Minibinder design against a bacterial T9SS C-terminal target domain-containing protein

The site on this bacterial T9SS C-terminal target domain-containing protein posed a problem of mixed chemistry: aromatic and aliphatic side chains that needed covering lay among charged groups that needed water or a polar partner. Every structure and binding outcome here was predicted from models, and none was measured.

Target sequence: MKYLAIFLFLILTKFTFAQQVQNIDTISIDEYKMESIYLPPVLNEISTLEYEKEDQSMASFWGLNDSDSKPEIYRFNAKTGEIINTIFISNAPNIDWEEISSDDHRIYFADFGNNLGKRKDLAIYFIEKTNIDYSKSYQQLKAEKIEFYYPEQETFQFKNMTTNWDAEAFFVCDNQLHIFTKEWSNLATTHYIIPIDTAKKHAAKKVETFKTNYAVTAAFIDTDKNSPTKGIYLLGYTKEALAFISWFDLPEDNNQLFFTSQVKKISLPLGFTTQLGQLEGISVLPTENKVCFSGEEFKYKDFYAKQVVHCINNFTN

Starting binder: MMTVEELREDFKKQVKLTVEIFDDLIENNGDSGYSKEDYRDELKRRIEAMKKYFDERIELRKKRQ

Predicted structure:
Amino acid sequence: MKYLAIFLFLILTKFTFAQQVQNIDTISIDEYKMESIYLPPVLNEISTLEYEKEDQSMASFWGLNDSDSKPEIYRFNAKTGEIINTIFISNAPNIDWEEISSDDHRIYFADFGNNLGKRKDLAIYFIEKTNIDYSKSYQQLKAEKIEFYYPEQETFQFKNMTTNWDAEAFFVCDNQLHIFTKEWSNLATTHYIIPIDTAKKHAAKKVETFKTNYAVTAAFIDTDKNSPTKGIYLLGYTKEALAFISWFDLPEDNNQLFFTSQVKKISLPLGFTTQLGQLEGISVLPTENKVCFSGEEFKYKDFYAKQVVHCINNFTN
Amino acid sequence: MMTVEELREDFKKQVKLTVEIFDDLIENNGDSGYSKEDYRDELKRRIEAMKKYFDERIELRKKRQ
Repeated sequence: MKYLAIFLFLILTKFTFAQQVQNIDTISIDEYKMESIYLPPVLNEISTLEYEKEDQSMASFWGLNDSDSKPEIYRFNAKTGEIINTIFISNAPNIDWEEISSDDHRIYFADFGNNLGKRKDLAIYFIEKTNIDYSKSYQQLKAEKIEFYYPEQETFQFKNMTTNWDAEAFFVCDNQLHIFTKEWSNLATTHYIIPIDTAKKHAAKKVETFKTNYAVTAAFIDTDKNSPTKGIYLLGYTKEALAFISWFDLPEDNNQLFFTSQVKKISLPLGFTTQLGQLEGISVLPTENKVCFSGEEFKYKDFYAKQVVHCINNFTN
Repeated sequence: MMTVEELREDFKKQVKLTVEIFDDLIENNGDSGYSKEDYRDELKRRIEAMKKYFDERIELRKKRQ
């Protein structure tokens, strides 16, 4: 009697742990052929990929460089890496630009890199797609500015890789901006929401935290339920330089929670950034059924990795 | 799909590259703000991560059989 009750308790405890696995399937990169294209030197610090939806005459991405680079966004051919369009943003200095996202009407680009936790000038900019002349290889535009802050941040003095209020990842979805923090100390991401509103500085709304076990460097969403690449994508790497993609099934309409235990998830270890590059951009090519991710240039002595886009066949279905 | 031999060679290349970089960092640590022991500790963690990743790739191949 006494030993039977103890045995049943242990079985229930193990079963409870199994159900907390968070509905995640870990898959292998070895089942997917990787194809790589190399980018021109102007994109040596590429920190984002955003697939171009409006000009479907060729597969292409938008990209930008991070901190202290020119305040320019670039469209490039997804197969060759050739620069097609350059847009100079005359009123948005590149303090620490990190990512591009787009909806049907706008291209958004974020200036919210905050490695030291010191910034009080976090912003996401946008331009109207109707103002873009795709026939011009070079053009100048002005951007609108959305300002925000993290109301939970009480300290603005951090050492590098110690703050929880650095971000390199966002996307636009359902007329809101969704920001994902880069949390080296927690190896997690915190999901914040900001309205698309230029009229005031917004308190970012904390929604959830997810234990990625890596620092998040990019995010992407494909909301088209008919797309073979539909879902939410996170990209990042560990302190040991092992890179990952995490994929999440789309939530129900108007659901702001992306990472709950019920959500179907895939974890894909990619390999090491010493071979792949410093991976900071993720997107898709839906018509080609591919997932793509970008690495910036890496140089150390005689070791050299060129700025690159890697693509694999879709792994989500 | 990579063969087991190709996986092993990839693992060896990654280890060799990492050791070469860190041996240089340890000998020439300069004004980086990291001690020689900090670099040795980081190298050790990276080698363990490379081995763990190799072992996981082998295990995933067994599940596909």

The 65-residue binder engaged the site with two helices. The first lay against target F272, T274, Q275, Y300, K301 and F303. The second ran past target E240, L242 and F272 toward D30 and E31. Each variant was built on the reference, meaning the best design up to that point, and compared with it. All mutations were in the binder.

1. R to S at position 45 shortened a second-helix residue that only grazed target E240. Carrying this mutation, the binder was predicted to bind less well, and the reference stood. The serine hydrogen-bonded to E240, but binder Q14, I21 and R64 lost packing against target F272, F303 and E31, respectively. Those losses may have outweighed the new bond, though their cause was unclear.

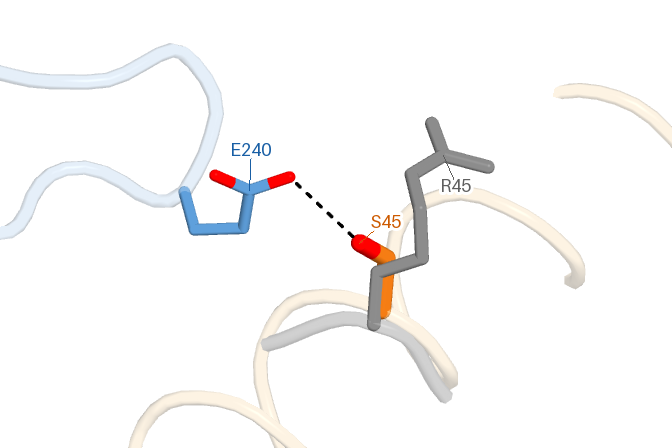
R to S at position 45 beside target E240, with the old side chain in gray, the new one in orange and the target in blue. In every panel, a dashed line is a polar contact in that particular model; the text follows the consensus of the predictions, so the two can differ.

2. R to Q at position 61 replaced a second-helix residue with no lasting target contact. In the model, this appeared to enhance binding, and the variant became the reference. The glutamine made no steady contact either. Binder Y53 gained a hydrogen bond to the backbone of target P269, while binder Q14 and L60 lost packing on target F272 and S28. Any benefit was probably indirect.

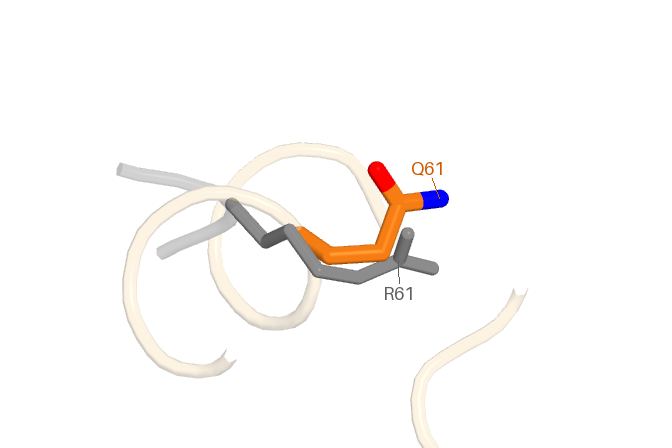
R to Q at position 61, with the old binder overlaid on the new pose and no target residue near enough to draw.

3. I to A at position 21 trimmed a first-helix side chain that rested on target F303. This variant was predicted to be a far weaker binder than the reference and was dropped. Alanine hardly reached the ring, and binder M1 and D24 lost packing on target D30 and K301. A methyl group was probably too small to cover this aromatic surface.

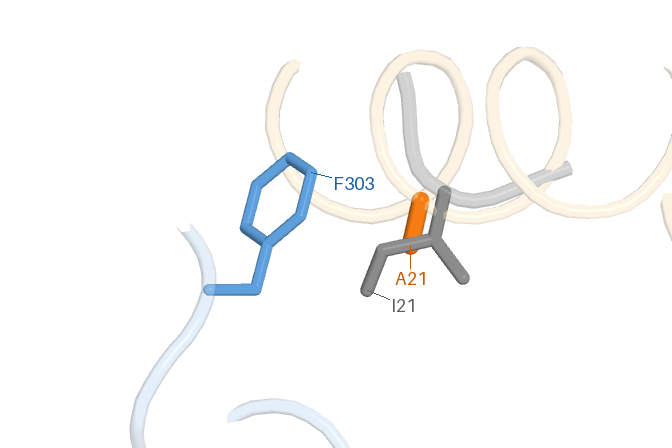
I to A at position 21, shown with target F303.

4. M to Q at position 50 and F to Y at position 54 came together in the second helix. The methionine had lain against target F272, whereas the phenylalanine had no steady contact. With both mutations, predicted binding improved, and this became the reference. Q50 and Y54 both packed on F272. Binder Q14 regained that ring and hydrogen-bonded to target T274, and the backbone of binder I21 bonded to target Y300. Fuller enclosure of F272 may have helped, but neither mutation could be credited alone.

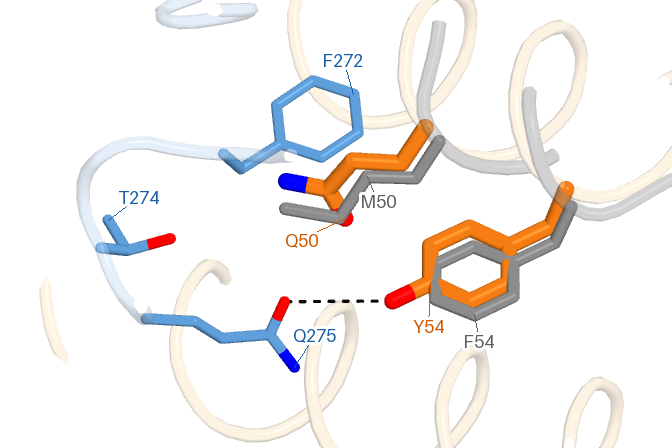
M to Q at position 50 and F to Y at position 54, with target F272, T274 and Q275.

5. Y to E at position 53 replaced a second-helix ring that packed against target L242, P269, G271 and F272 and hydrogen-bonded to the P269 backbone. The modeled change appeared to impair binding severely and was not kept. Glutamate touched only L242 and F272, and binder D24 lost its hydrogen bond to target Y300. The likely cost came from exchanging a broad ring for a charge in a largely nonpolar patch.

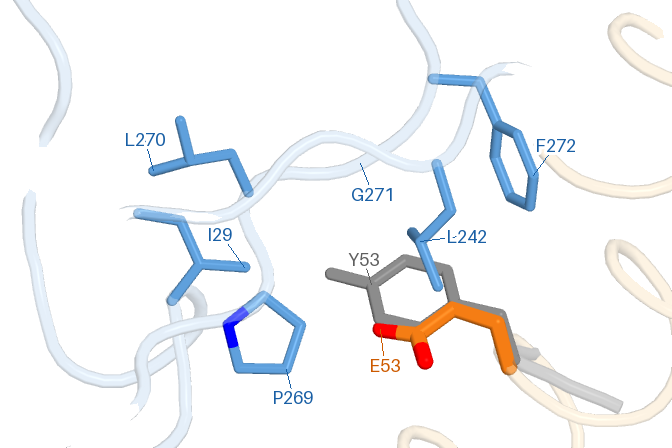
Y to E at position 53, among target I29, L242, P269, L270, G271 and F272.

6. D to E at position 38 lengthened a second-helix residue that had no steady contact with the target. The variant was about equal to the reference in predicted binding and did not replace it. Glutamate also stayed clear, as suited a conservative change outside the interface. The backbone bond from binder I21 to target Y300 disappeared at no evident cost.

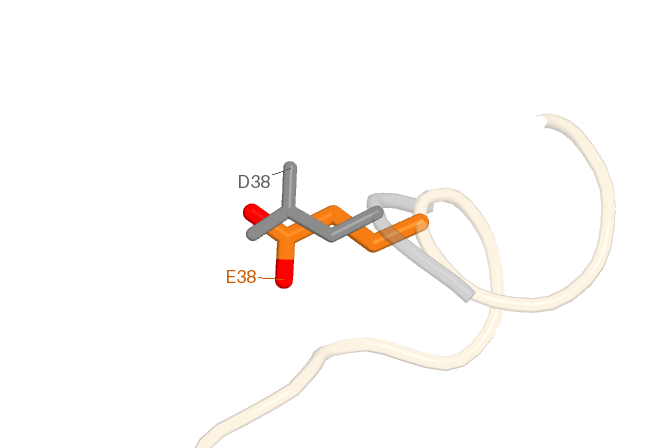
D to E at position 38, with no target residue close enough to show.

7. D to N at position 24 was paired with R to T at position 46. The first-helix aspartate had packed on target Y300 and K301, hydrogen-bonding to the former and forming a salt bridge with the latter. The second-helix arginine had lain against target E240. Carrying both mutations, the binder fell far below the reference in predicted binding and was discarded. No reliable pose emerged, so new contacts could not be assigned. Removing charges complementary to K301 and E240 was a plausible cause, with each mutation's share unknown.

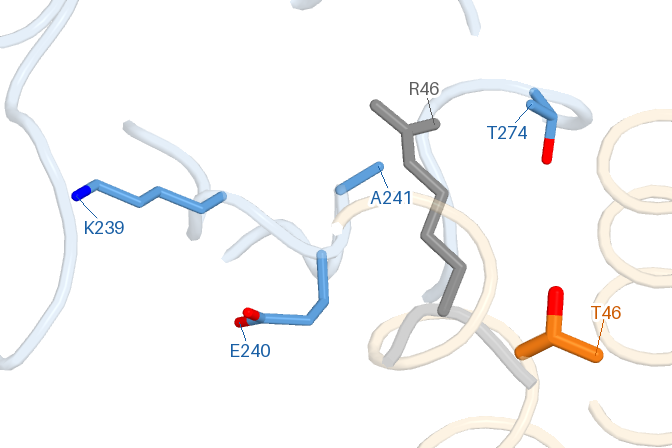
R to T at position 46, with the variant placed on the earlier design's pose near target K239, E240, A241 and T274.

8. E to L at position 20 and R to Q at position 46 altered residues that packed on target F303 and E240, respectively. In the model, the pair appeared to weaken binding, so the reference stayed. L20 still met F303, and its backbone hydrogen-bonded to target Y300. Q46 kept against E240 and bonded to the backbone of target K239, but binder Y53 lost its bond to target P269. That loss, or the missing positive charge near E240, may have outweighed the gains.

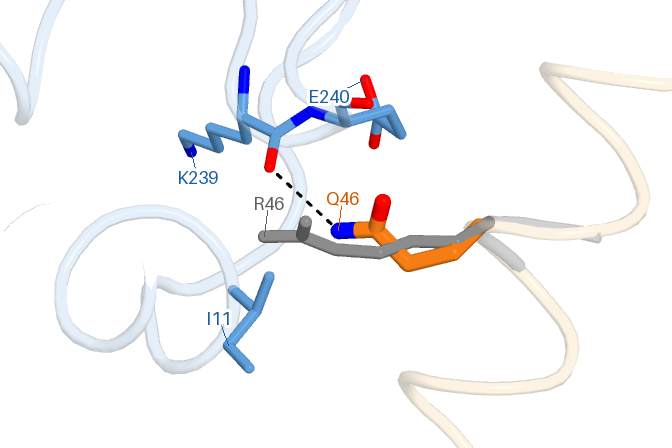
R to Q at position 46 with target I11, K239 and E240, the old binder superimposed on the new pose.

9. R to D at position 45 reversed the charge of a residue that, in this reference, formed a salt bridge with target E240. The variant was predicted to bind about as well as the reference, which was retained. Aspartate put a like charge near E240, and binder I21 lost its packing and backbone bond to target Y300. The salt bridge therefore seemed dispensable, perhaps because water screened these charges.

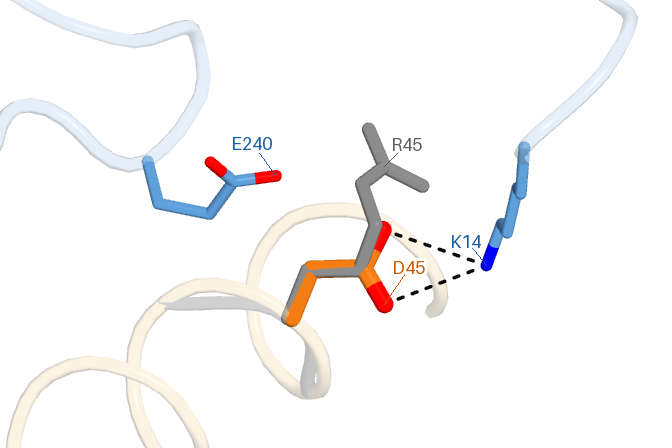
R to D at position 45 with target K14 and E240, the old binder overlaid on the new pose.

10. Y to L at position 54 came with L to G at position 60, both in the second helix. The tyrosine had packed on target F272, and the leucine had brushed target S28. With these mutations, predicted binding declined, and neither was kept. Neither new residue held a target contact. Binder L17 and E20 gained packing on target Y300, but E20 left target F303, and binder Q14 and I21 lost hydrogen bonds to target Q275 and Y300. Reduced cover of F272 or a helix loosened by glycine could have been responsible.

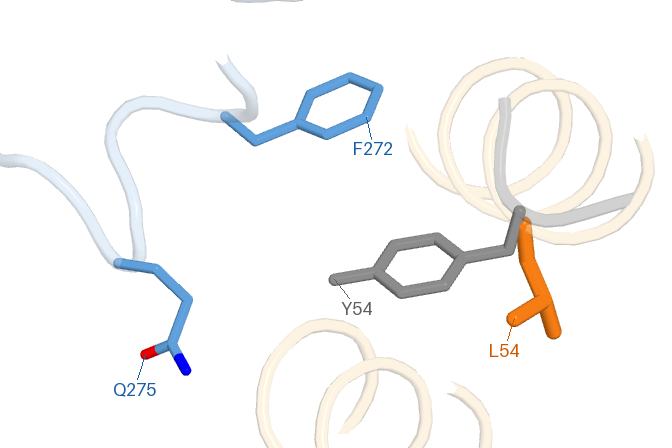
Y to L at position 54, shown with target F272 and Q275.

11. L to I at position 7, in the first helix, accompanied L to R at position 60. The leucines had only skimmed target D30 and S28, respectively. Modeled together, the mutations appeared to impair binding and were set aside. I7 remained marginal and R60 packed on S28, while binder Q14 lost its hydrogen bond to target Q275. These small shifts did not clearly explain the result.

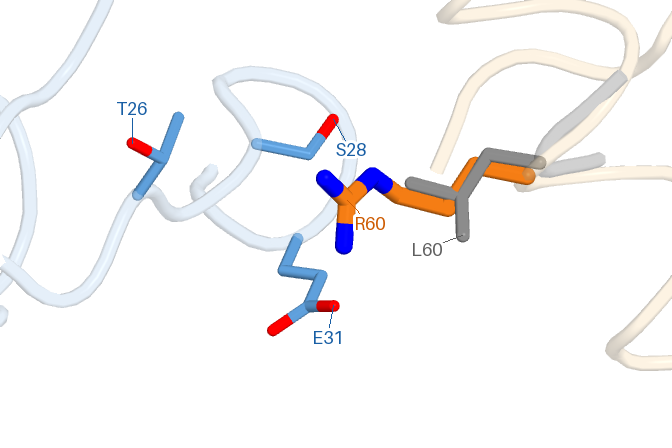
L to R at position 60, near target T26, S28 and E31.

12. M to S at position 1 and Y to D at position 34 changed two loop residues. The methionine had rested on target D30 and E31, and the tyrosine had no steady contact. This variant was a weaker predicted binder than the reference and was dropped. Serine scarcely reached D30, binder D34 made no lasting contact, and binder D24 lost packing on target K301. Lost terminal packing may have mattered, although an effect of position 34 on the fold was also possible.

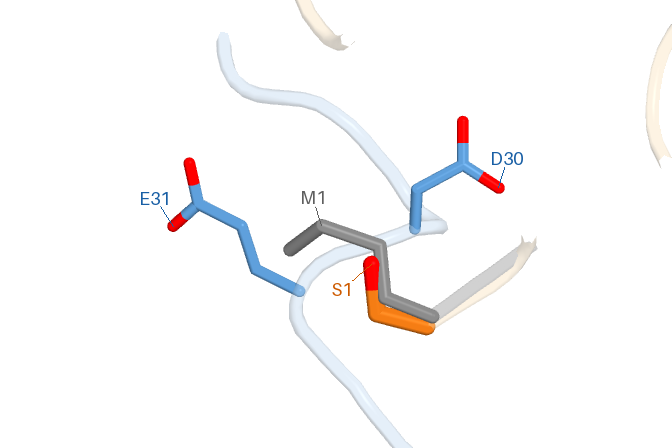
M to S at position 1, beside target D30 and E31.

13. Q to L at position 14 was combined with N to G at position 29. The first-helix glutamine had packed on target F272 and Q275 and hydrogen-bonded to T274 and Q275. The loop asparagine had no steady contact. Carrying both, the binder improved in predicted binding and became the reference. Leucine packed on F272, T274 and Q275, while glycine stayed off the target and binder I21 lost its contacts with target Y300. Nonpolar burial may have been worth more than the hydrogen bonds, or glycine may have eased the turn between the helices.

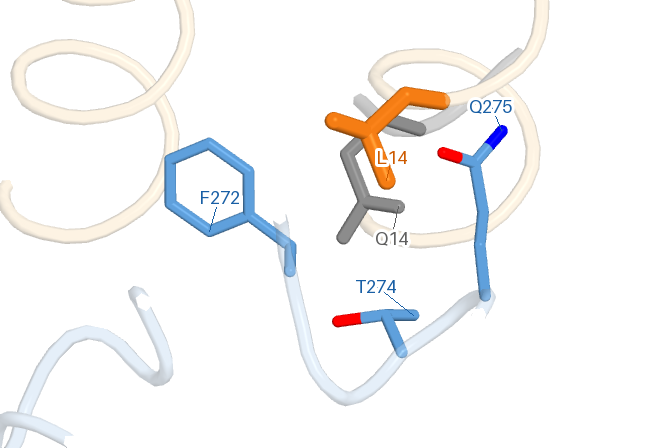
Q to L at position 14, with target F272, T274 and Q275.

14. Y to F at position 54 and R to E at position 57 changed a tyrosine that now just brushed target Q275 and an arginine that formed a salt bridge with target D30. In the model, the pair appeared to impair binding greatly and was not kept. F54 had no steady contact, E57 brought a like charge near D30, and the pose shifted. Binder D10, K16 and L17 picked up target Q275, F303 and F298, while binder M1, L14 and E20 lost target E31, Q275 and F303. Repulsion at D30 was the likelier cause, though it was not tested alone.

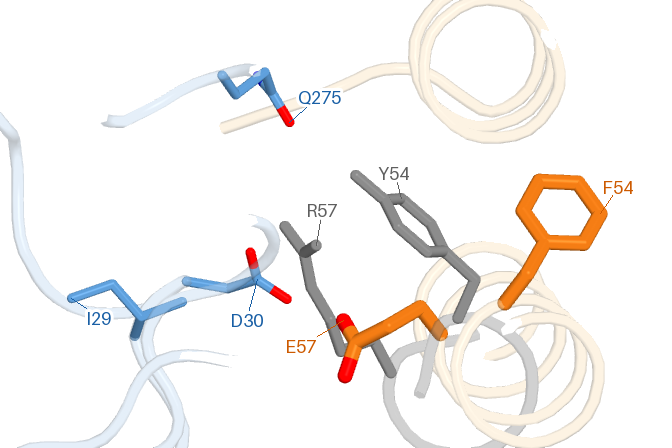
R to E at position 57 and Y to F at position 54, with target I29, D30 and Q275.

15. R to E at position 45 replaced an arginine that was again only grazing target E240. The variant differed little from the reference in predicted binding and was not adopted. Glutamate sat near the like charge of E240, and binder I21 regained packing on target Y300. Since both acids were tolerated here, lost positive charge was an unlikely explanation for the earlier serine result.

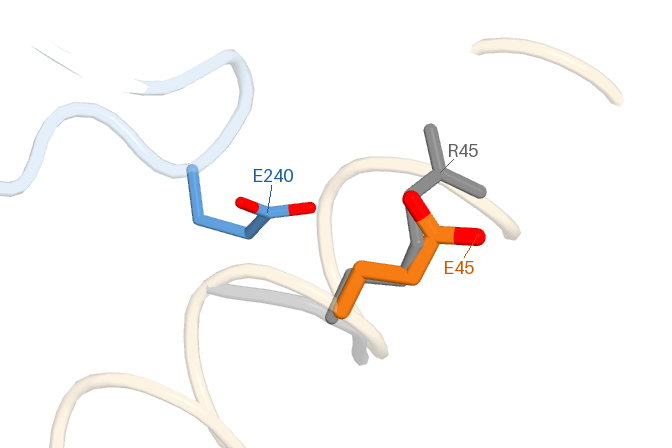
R to E at position 45, beside target E240.

The best design was variant 13, which had a confidently modeled interface and was predicted to bind far better than the start. It carried Q to L at position 14, N to G at position 29, M to Q at position 50, F to Y at position 54 and R to Q at position 61.

Final binder: MMTVEELREDFKKLVKLTVEIFDDLIENGGDSGYSKEDYRDELKRRIEAQKKYYDERIELQKKRQ

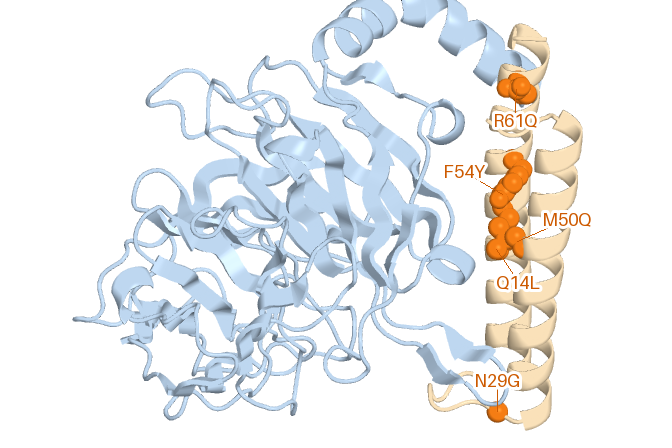
The final complex, with the target in pale blue, the binder in pale orange and side chains that differ from the start as orange spheres.

Overall, the predictions favored substantial side chains over the target's nonpolar surfaces. The clearest cases were binder Y53, with its ring on the patch from target L242 to F272 and its hydrogen bond to the P269 backbone, and binder I21 on target F303. Binder L14, Q50 and Y54, near target F272, were favored as members of pairs. Binder L17 and E20 also covered target F303, and binder L25 covered target Y300.

Around that core, the predictions favored keeping binder D24 opposite target K301, R46 beside target E240, R57 opposite target D30 and M1 against target D30 and E31, although each was changed only alongside another residue. The salt bridge from binder R64 to target E31 went untested. Position 38 tolerated either acid, and position 45 accepted arginine or an acid but fared worse with serine. The changes to avoid, by these predictions, were shrinking position 21, putting an acid in place of the ring at 53 and, less certainly, removing the complementary charges at 24, 46 and 57.